The target is bacterial topoisomerase II, an enzyme that manages DNA topology; the sequence used here may represent just one domain. The binding site is largely a face of β-strands, where histidines, acidic residues and hydrophobic side chains lie together, bordered by loops and the end of a helix.

Target sequence: MTNTIPATPDPLAGHSVMQMLDVAMSSIIGDYDDADLAPEWQWVKQMASHEHVGVKDDSAYEFTLNLAMELDAIPPALQPLITAAQQAGVNYILFYNG

Starting minibinder, 88 residues: MEEPREIRVIRKDVEVDGIKYKAEIFLFKYLETGKKVTDLALINKETLKWVLKMVKDGDNYTSKVKDEKKAAKYIELAKKLIEEAKKQ

Modelled complex:
Amino acid sequence: MTNTIPATPDPLAGHSVMQMLDVAMSSIIGDYDDADLAPEWQWVKQMASHEHVGVKDDSAYEFTLNLAMELDAIPPALQPLITAAQQAGVNYILFYNG
Amino acid sequence: MEEPREIRVIRKDVEVDGIKYKAEIFLFKYLETGKKVTDLALINKETLKWVLKMVKDGDNYTSKVKDEKKAAKYIELAKKLIEEAKKQ
């Protein structure tokens, strides 16, 4: 072989790449009046590893679901999103009330 | 639409009383207001379930703990990890 071009170093070597989805709950279950009455929101609050109040008020809770965790009894309305995210190698889904 | 935000993720392996956990820390900065919030979870590496959630919002820490027997140790460790992460 007469062509000895050195391999280009991989610029991503040694770095972690993580993916997060940012999802409004209404995009899953449609408009709702009281998120605390939606079974899907109740499940997210229980399973999420992280939670905090966003900028504006207490109803602006944000919950982060870690897809590497054991997830019990996934609500049917969330199953397509969670399955697709797992298949795509997504690490986290951040759910917000909107 | 949710307010635009920056998120930094820090992951650390930690151990409490011989049990291995992953500490996952999110540092949020909301771009319109400049508000900063830090979230932390301790996740048991064997069961893959969280044992502590903690948030620091301003000077205030709040937490939820699943294992009351170890709550004080988890809380003390979580506060230390949050403060270390904010200094990076």

All structures and outcomes below are computed predictions, untested by experiment. Each variant is made from, and compared with, the best design so far, called the reference. Residues belong to the binder unless assigned to the target.

## Variant 1: L48R

Taken on its own, L48R is predicted to be binding-neutral. In this loop, arginine keeps leucine's contact with target M69 and its backbone hydrogen bond with target E70. It adds a salt bridge to target E70 and a hydrogen bond to the target A68 backbone, but the cost of shedding water may cancel those gains.

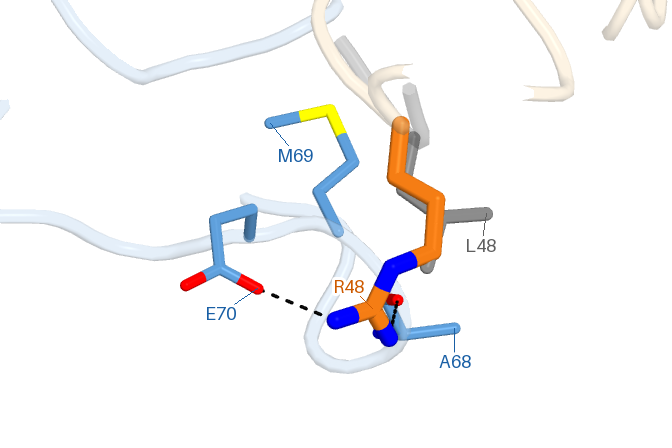
L48R beside target A68, M69 and E70, with the old side chain gray, the new one orange and target residues blue. Only one of the repeated predictions is pictured each time, with dashes for its possible hydrogen bonds; the text counts only contacts that most of the models share.

## Variant 2: E3K+K49E

E3K+K49E is predicted to make the binder far less potent than the reference. Both sit in loops: E3 only grazes target V55, while K49 lies against target E70 and pairs with target D72. The variant cannot be placed reliably. Repulsion between E49 and those acids is plausible, but neither replacement is isolated.

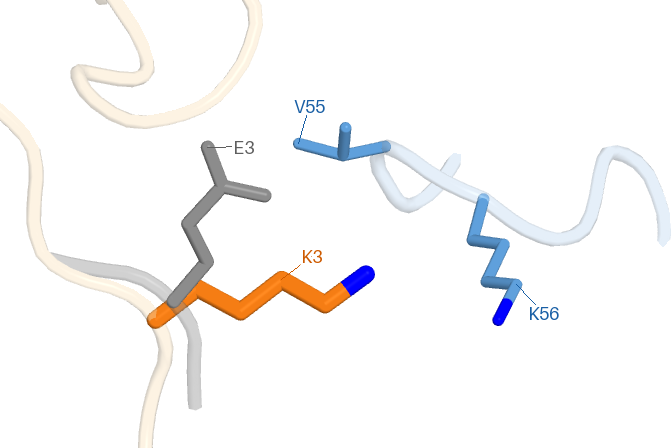
E3K with target V55 and K56.

## Variant 3: R5E

With R5E, the binder is expected to grip the target less well. R5, on strand 1, forms salt bridges with target D22 and E62 and touches target L94. No dependable arrangement emerges for the variant, whose glutamate probably repels that acidic pair.

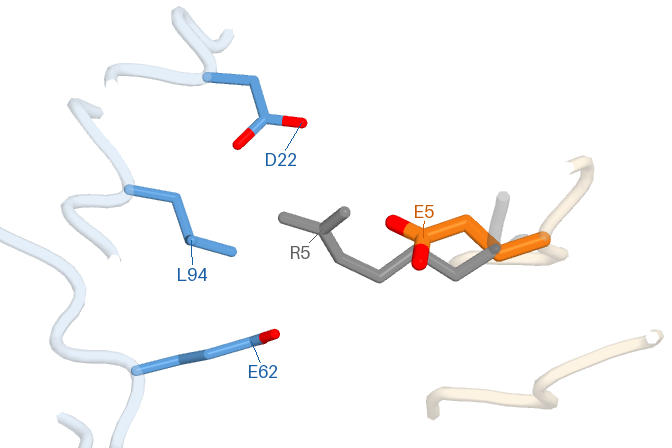
R5E, laid onto the reference pose, with target D22, E62 and L94.

## Variant 4: L48I+K53N

What L48I+K53N does is sharply reduce predicted binding. L48 rests against target M69 and E70. K53, on strand 4, pairs with target E51 and hydrogen-bonds to the backbone of target K45 and A48. The new contacts are uncertain; asparagine may lack lysine's reach, or β-branched isoleucine may distort the loop.

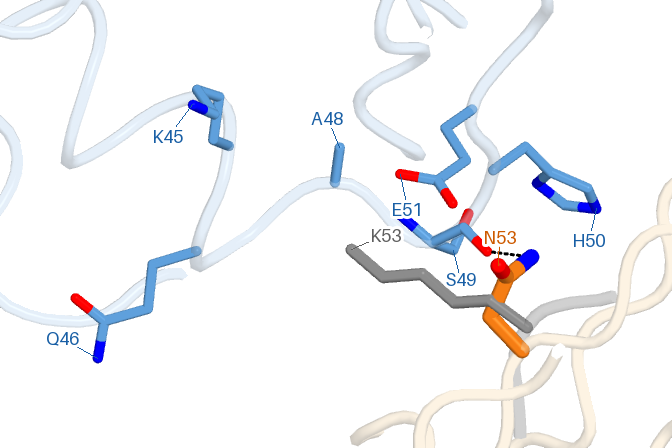
K53N with target K45, Q46, A48, S49, H50 and E51.

## Variant 5: R5N+E24L

For R5N+E24L, the computed verdict is strongly unfavorable. E24, on strand 2, hydrogen-bonds to target N66 and Y92, which leucine's side chain cannot do, and asparagine lacks the charge for R5's salt bridges. Either loss could matter, as the variant's position on the target is unresolved.

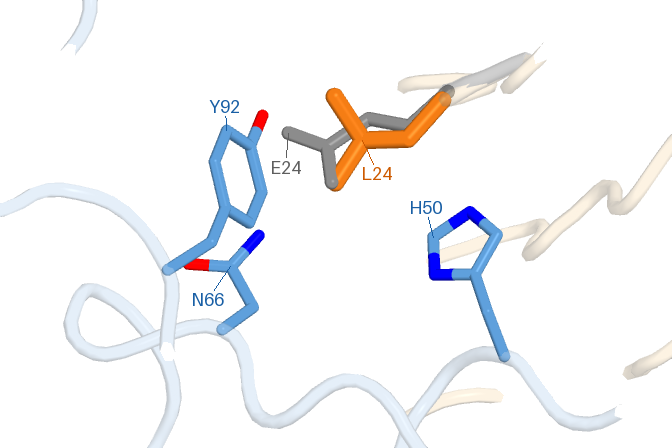
E24L, laid onto the reference pose, with target H50, N66 and Y92.

## Variant 6: Y30E

Y30E yields a binder modelled as about as tight as the reference. This strand 2 tyrosine hydrogen-bonds to target H52 and E62 and touches target V55, whereas glutamate scarcely reaches target H52. Those contacts may be dispensable, or offset because E2 no longer sits near the like-charged target E62.

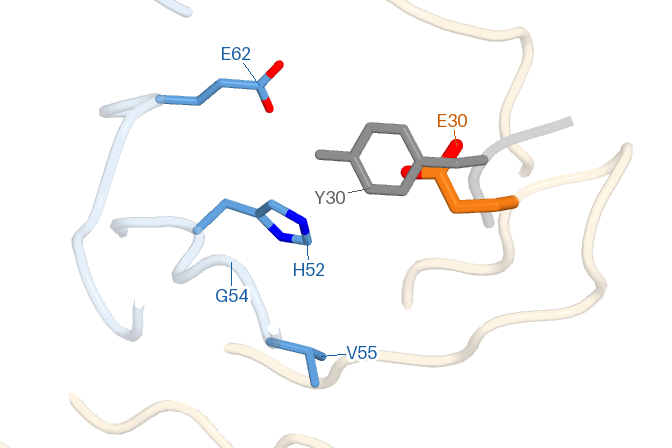
Y30E with target H52, G54, V55 and E62.

## Variant 7: D39T

Taken on its own, D39T appears to favor predicted binding strongly. Both side chains lie against target H50 and H52 from strand 3, but threonine moves the hydrogen bond from the latter histidine to the former. E24 also trades a backbone hydrogen bond with target H50 for a side-chain one, and W50 gains contact with target M69. A neutral hydroxyl is probably cheaper to bury here than a carboxylate. This variant becomes the reference.

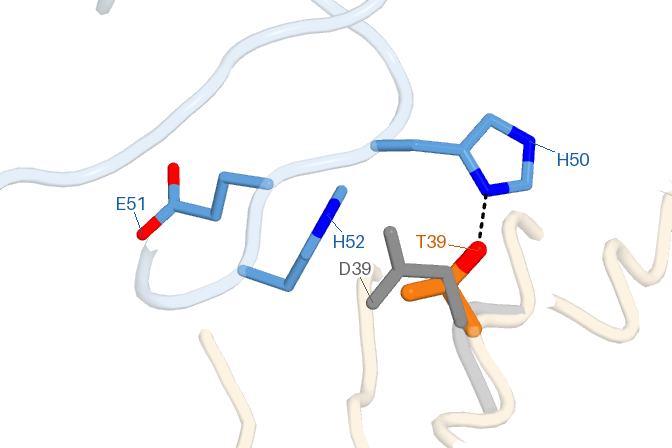
D39T with target H50, E51 and H52.

## Variant 8: V9T+R11F

V9T+R11F is expected to leave the binder about as potent as the reference. Both original strand 1 residues touch target M18. Threonine largely withdraws, while phenylalanine keeps that contact but loses arginine's hydrogen bond to target Y92, suggesting that this bond is not essential.

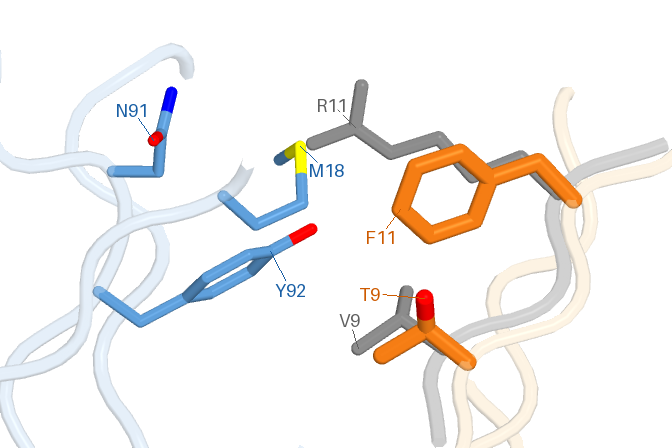
V9T+R11F with target M18, N91 and Y92.

## Variant 9: L40Q+W50S

With L40Q+W50S, the modelled grip weakens. Position 40, on strand 3, hardly meets the target either way. Loop residue W50 hydrogen-bonds to the backbone of target Q46 and A48 and covers target S49 and M69; serine gives up nearly all of this. That loss is a likely cause, though L40Q may contribute.

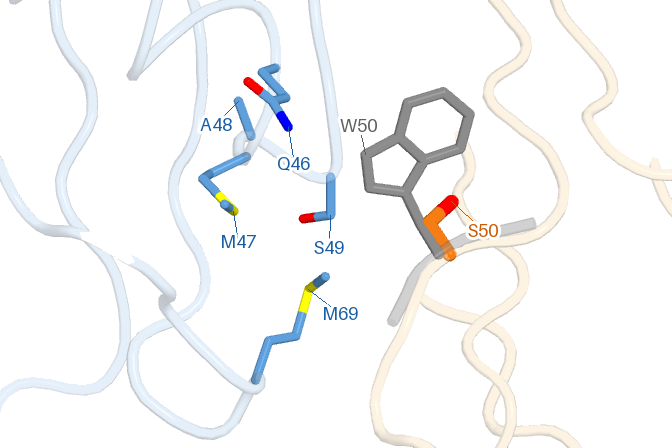
W50S with target Q46, M47, A48, S49 and M69.

## Variant 10: L40S+A41M

What L40S+A41M does is greatly reduce computed binding. Position 40 stays marginal, and its strand 3 neighbor still touches target S49 and H50. However, E24 loses its hold on target H50, and W50 its bond to target A48. Methionine may crowd a space suited to alanine, or serine may weaken the fold.

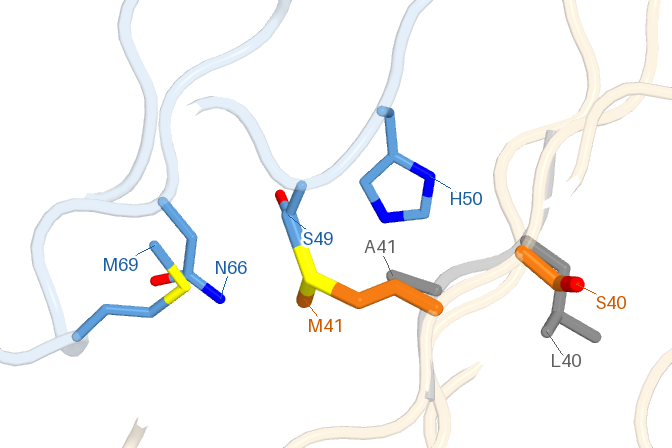
L40S+A41M with target S49, H50, N66 and M69.

## Variant 11: M1F

For M1F, the predicted verdict is neutral. The terminal methionine only brushes target K56 and Y96, and phenylalanine just brushes the former, so the ring presumably finds little surface to bury.

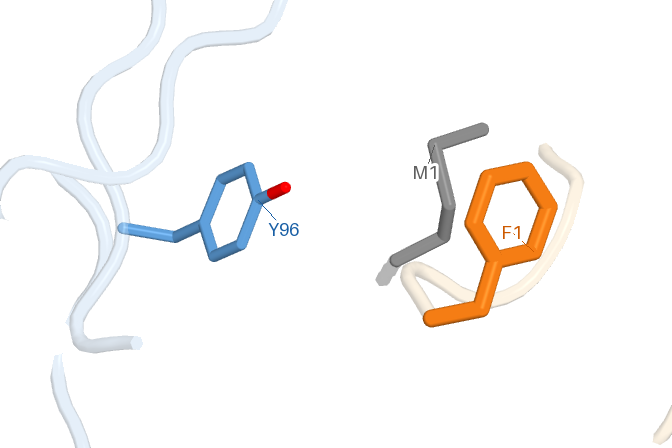
M1F with target Y96.

## Variant 12: I43S

I43S gives a binder predicted to be far looser than the reference. Isoleucine on strand 3 sits against target M69, which serine barely reaches. The side-chain hydrogen bonds from E24 and T39 to target H50 also give way to backbone bonds from E24 and A41. This hydrophobic contact may therefore help align the polar network too.

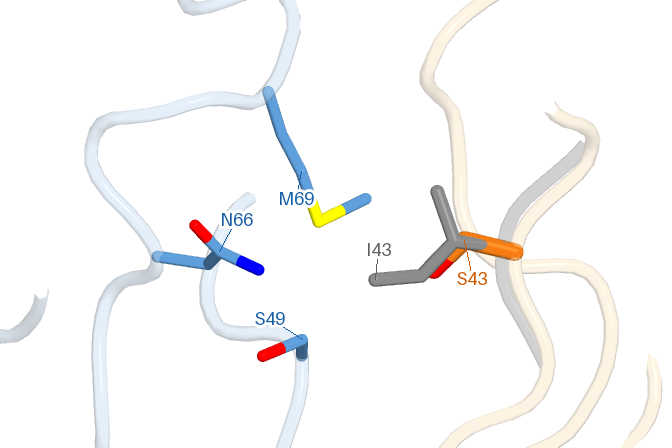
I43S with target S49, N66 and M69.

## Variant 13: L48K+K53Q

Taken as a pair, L48K+K53Q appears to disfavor modelled binding strongly. K48 loses leucine's close fit against target M69 and E70, including the backbone hydrogen bond. Q53 bonds to the backbone of target A48 and S49, but loses the bond to target K45 and the salt bridge with target E51. Both losses plausibly count.

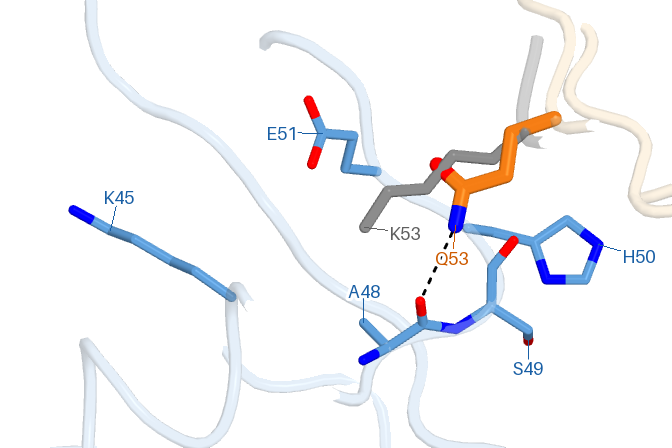
K53Q with target K45, A48, S49, H50 and E51.

## Variant 14: E24M+F26A

E24M+F26A is predicted to render the binder far less potent than the reference. On strand 2, E24 hydrogen-bonds to target H50, N66 and Y92, while F26 nestles among target M20, H50, T64 and Y92. No trustworthy complex emerges, probably because the carboxylate and the ring are removed together.

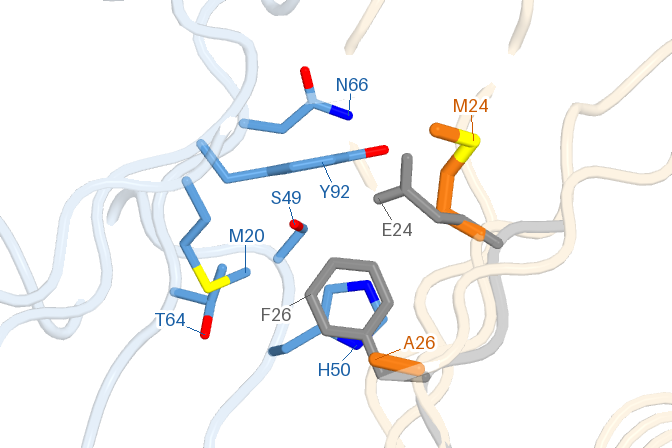
E24M+F26A, laid onto the reference pose, with target M20, H50, T64, N66 and Y92.

## Variant 15: R5L

With R5L, the expected grip stays about the same. Leucine forfeits the salt bridges to target D22 and E62 and only skims target L94. Compare R5E: introducing a negative charge here seems to matter more than losing a positive one.

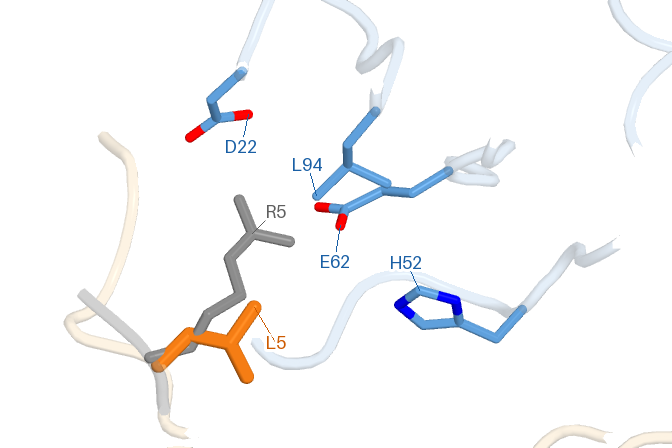
R5L with target D22, H52, E62 and L94.

## Variant 16: M1S+F28N

What M1S+F28N does is boost predicted binding. Where methionine made little contact, S1 forms a backbone hydrogen bond with target D22 and another hydrogen bond with target E62. On strand 2, N28 gives up phenylalanine's packing against target H52 and L94. Meanwhile E2 leaves the like-charged target E62, and R5 loses its bridge to target D22. The terminal bonds may outweigh the losses, but credit belongs to the pair, which joins D39T in the reference.

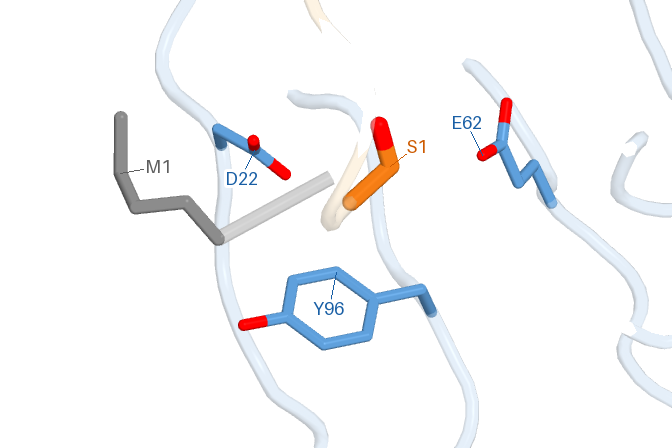
M1S, with the old binder laid onto the new pose, beside target D22, E62 and Y96.

## Variant 17: E2P+L40A

For E2P+L40A, the computed verdict is favorable. E2 has no steady partner in the reference, whereas proline settles against target D22, L94 and Y96. Position 40 remains peripheral. Proline may stiffen the terminal loop and supply nonpolar contact, although a contribution from L40A cannot be excluded. Both are carried forward.

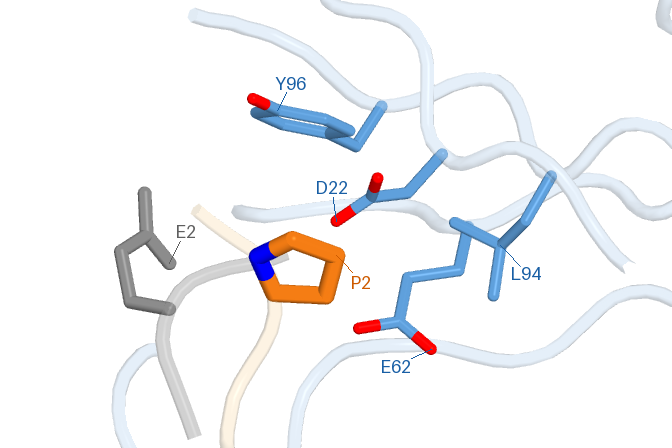
E2P with target D22, E62, L94 and Y96.

## Variant 18: F26M+V55A

F26M+V55A produces a binder predicted to be about as tight as the reference. Methionine loses phenylalanine's contact with target M20 but retains target H50, T64 and Y92, suggesting that hydrophobic bulk can stand in for the ring. On binder strand 4, V55A loosens contact with target H52.

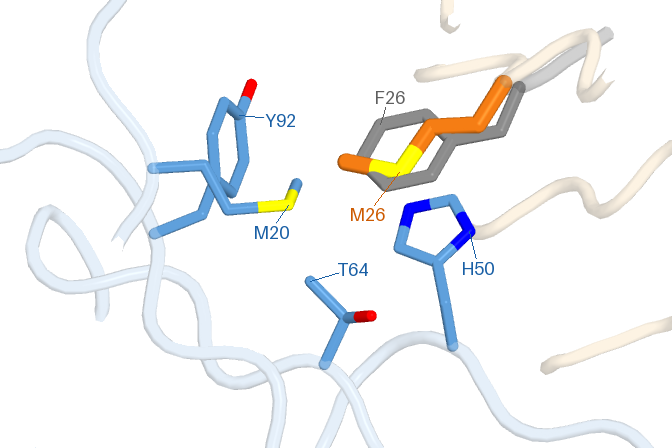
F26M with target M20, H50, T64 and Y92.

## Variant 19: K49R

Taken on its own, K49R appears binding-neutral in the model. Like lysine, arginine lies against target E70 and forms a salt bridge with target D72, so either positive side chain seems to serve.

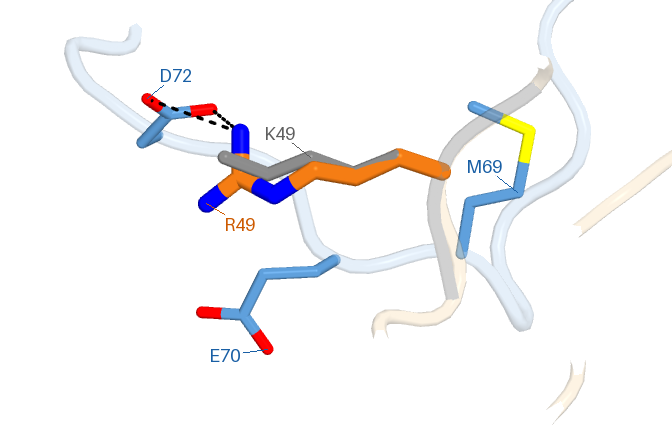
K49R with target M69, E70 and D72.

## What the target wants

The best design carries M1S+E2P+F28N+D39T+L40A and is predicted to bind far better than the start, with a confidently modelled interface.

Final sequence: SPEPREIRVIRKDVEVDGIKYKAEIFLNKYLETGKKVTTAALINKETLKWVLKMVKDGDNYTSKVKDEKKAAKYIELAKKLIEEAKKQ

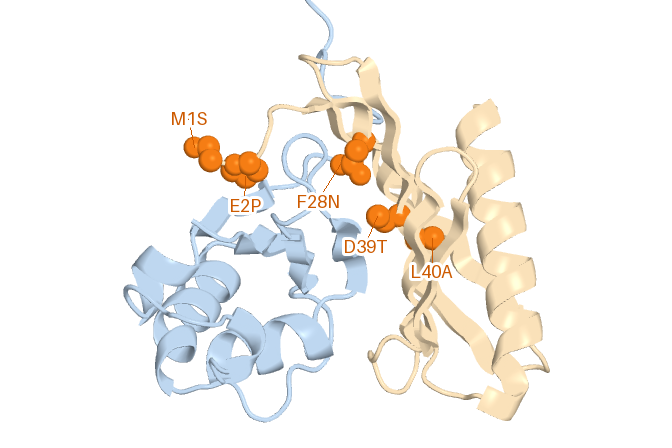
The whole final complex, target pale blue and binder pale orange, with side chains that differ from the start as orange spheres.

The predictions favor an interface organized around target H50: neutral, hydrogen-bonding threonine at binder position 39, a hydrogen-bond acceptor such as glutamate at 24, a large hydrophobe at 26 and probably a small residue at 41. Nearby, they favor hydrophobic I43 against target M69, tryptophan at 50, and a residue at 48 that preserves the backbone bond with target E70. Positive side chains at 49 and 53 complement target D72 and E51, while serine and proline suit the binder's N-terminus. Support is most direct for positions 39 and 43; the other preferences rest largely on paired replacements.

The predictions argue against acids at 5 and 39, and probably at 49, and against trimming the hydrophobic side chains that meet target M69. An extra salt bridge alone need not improve predicted binding.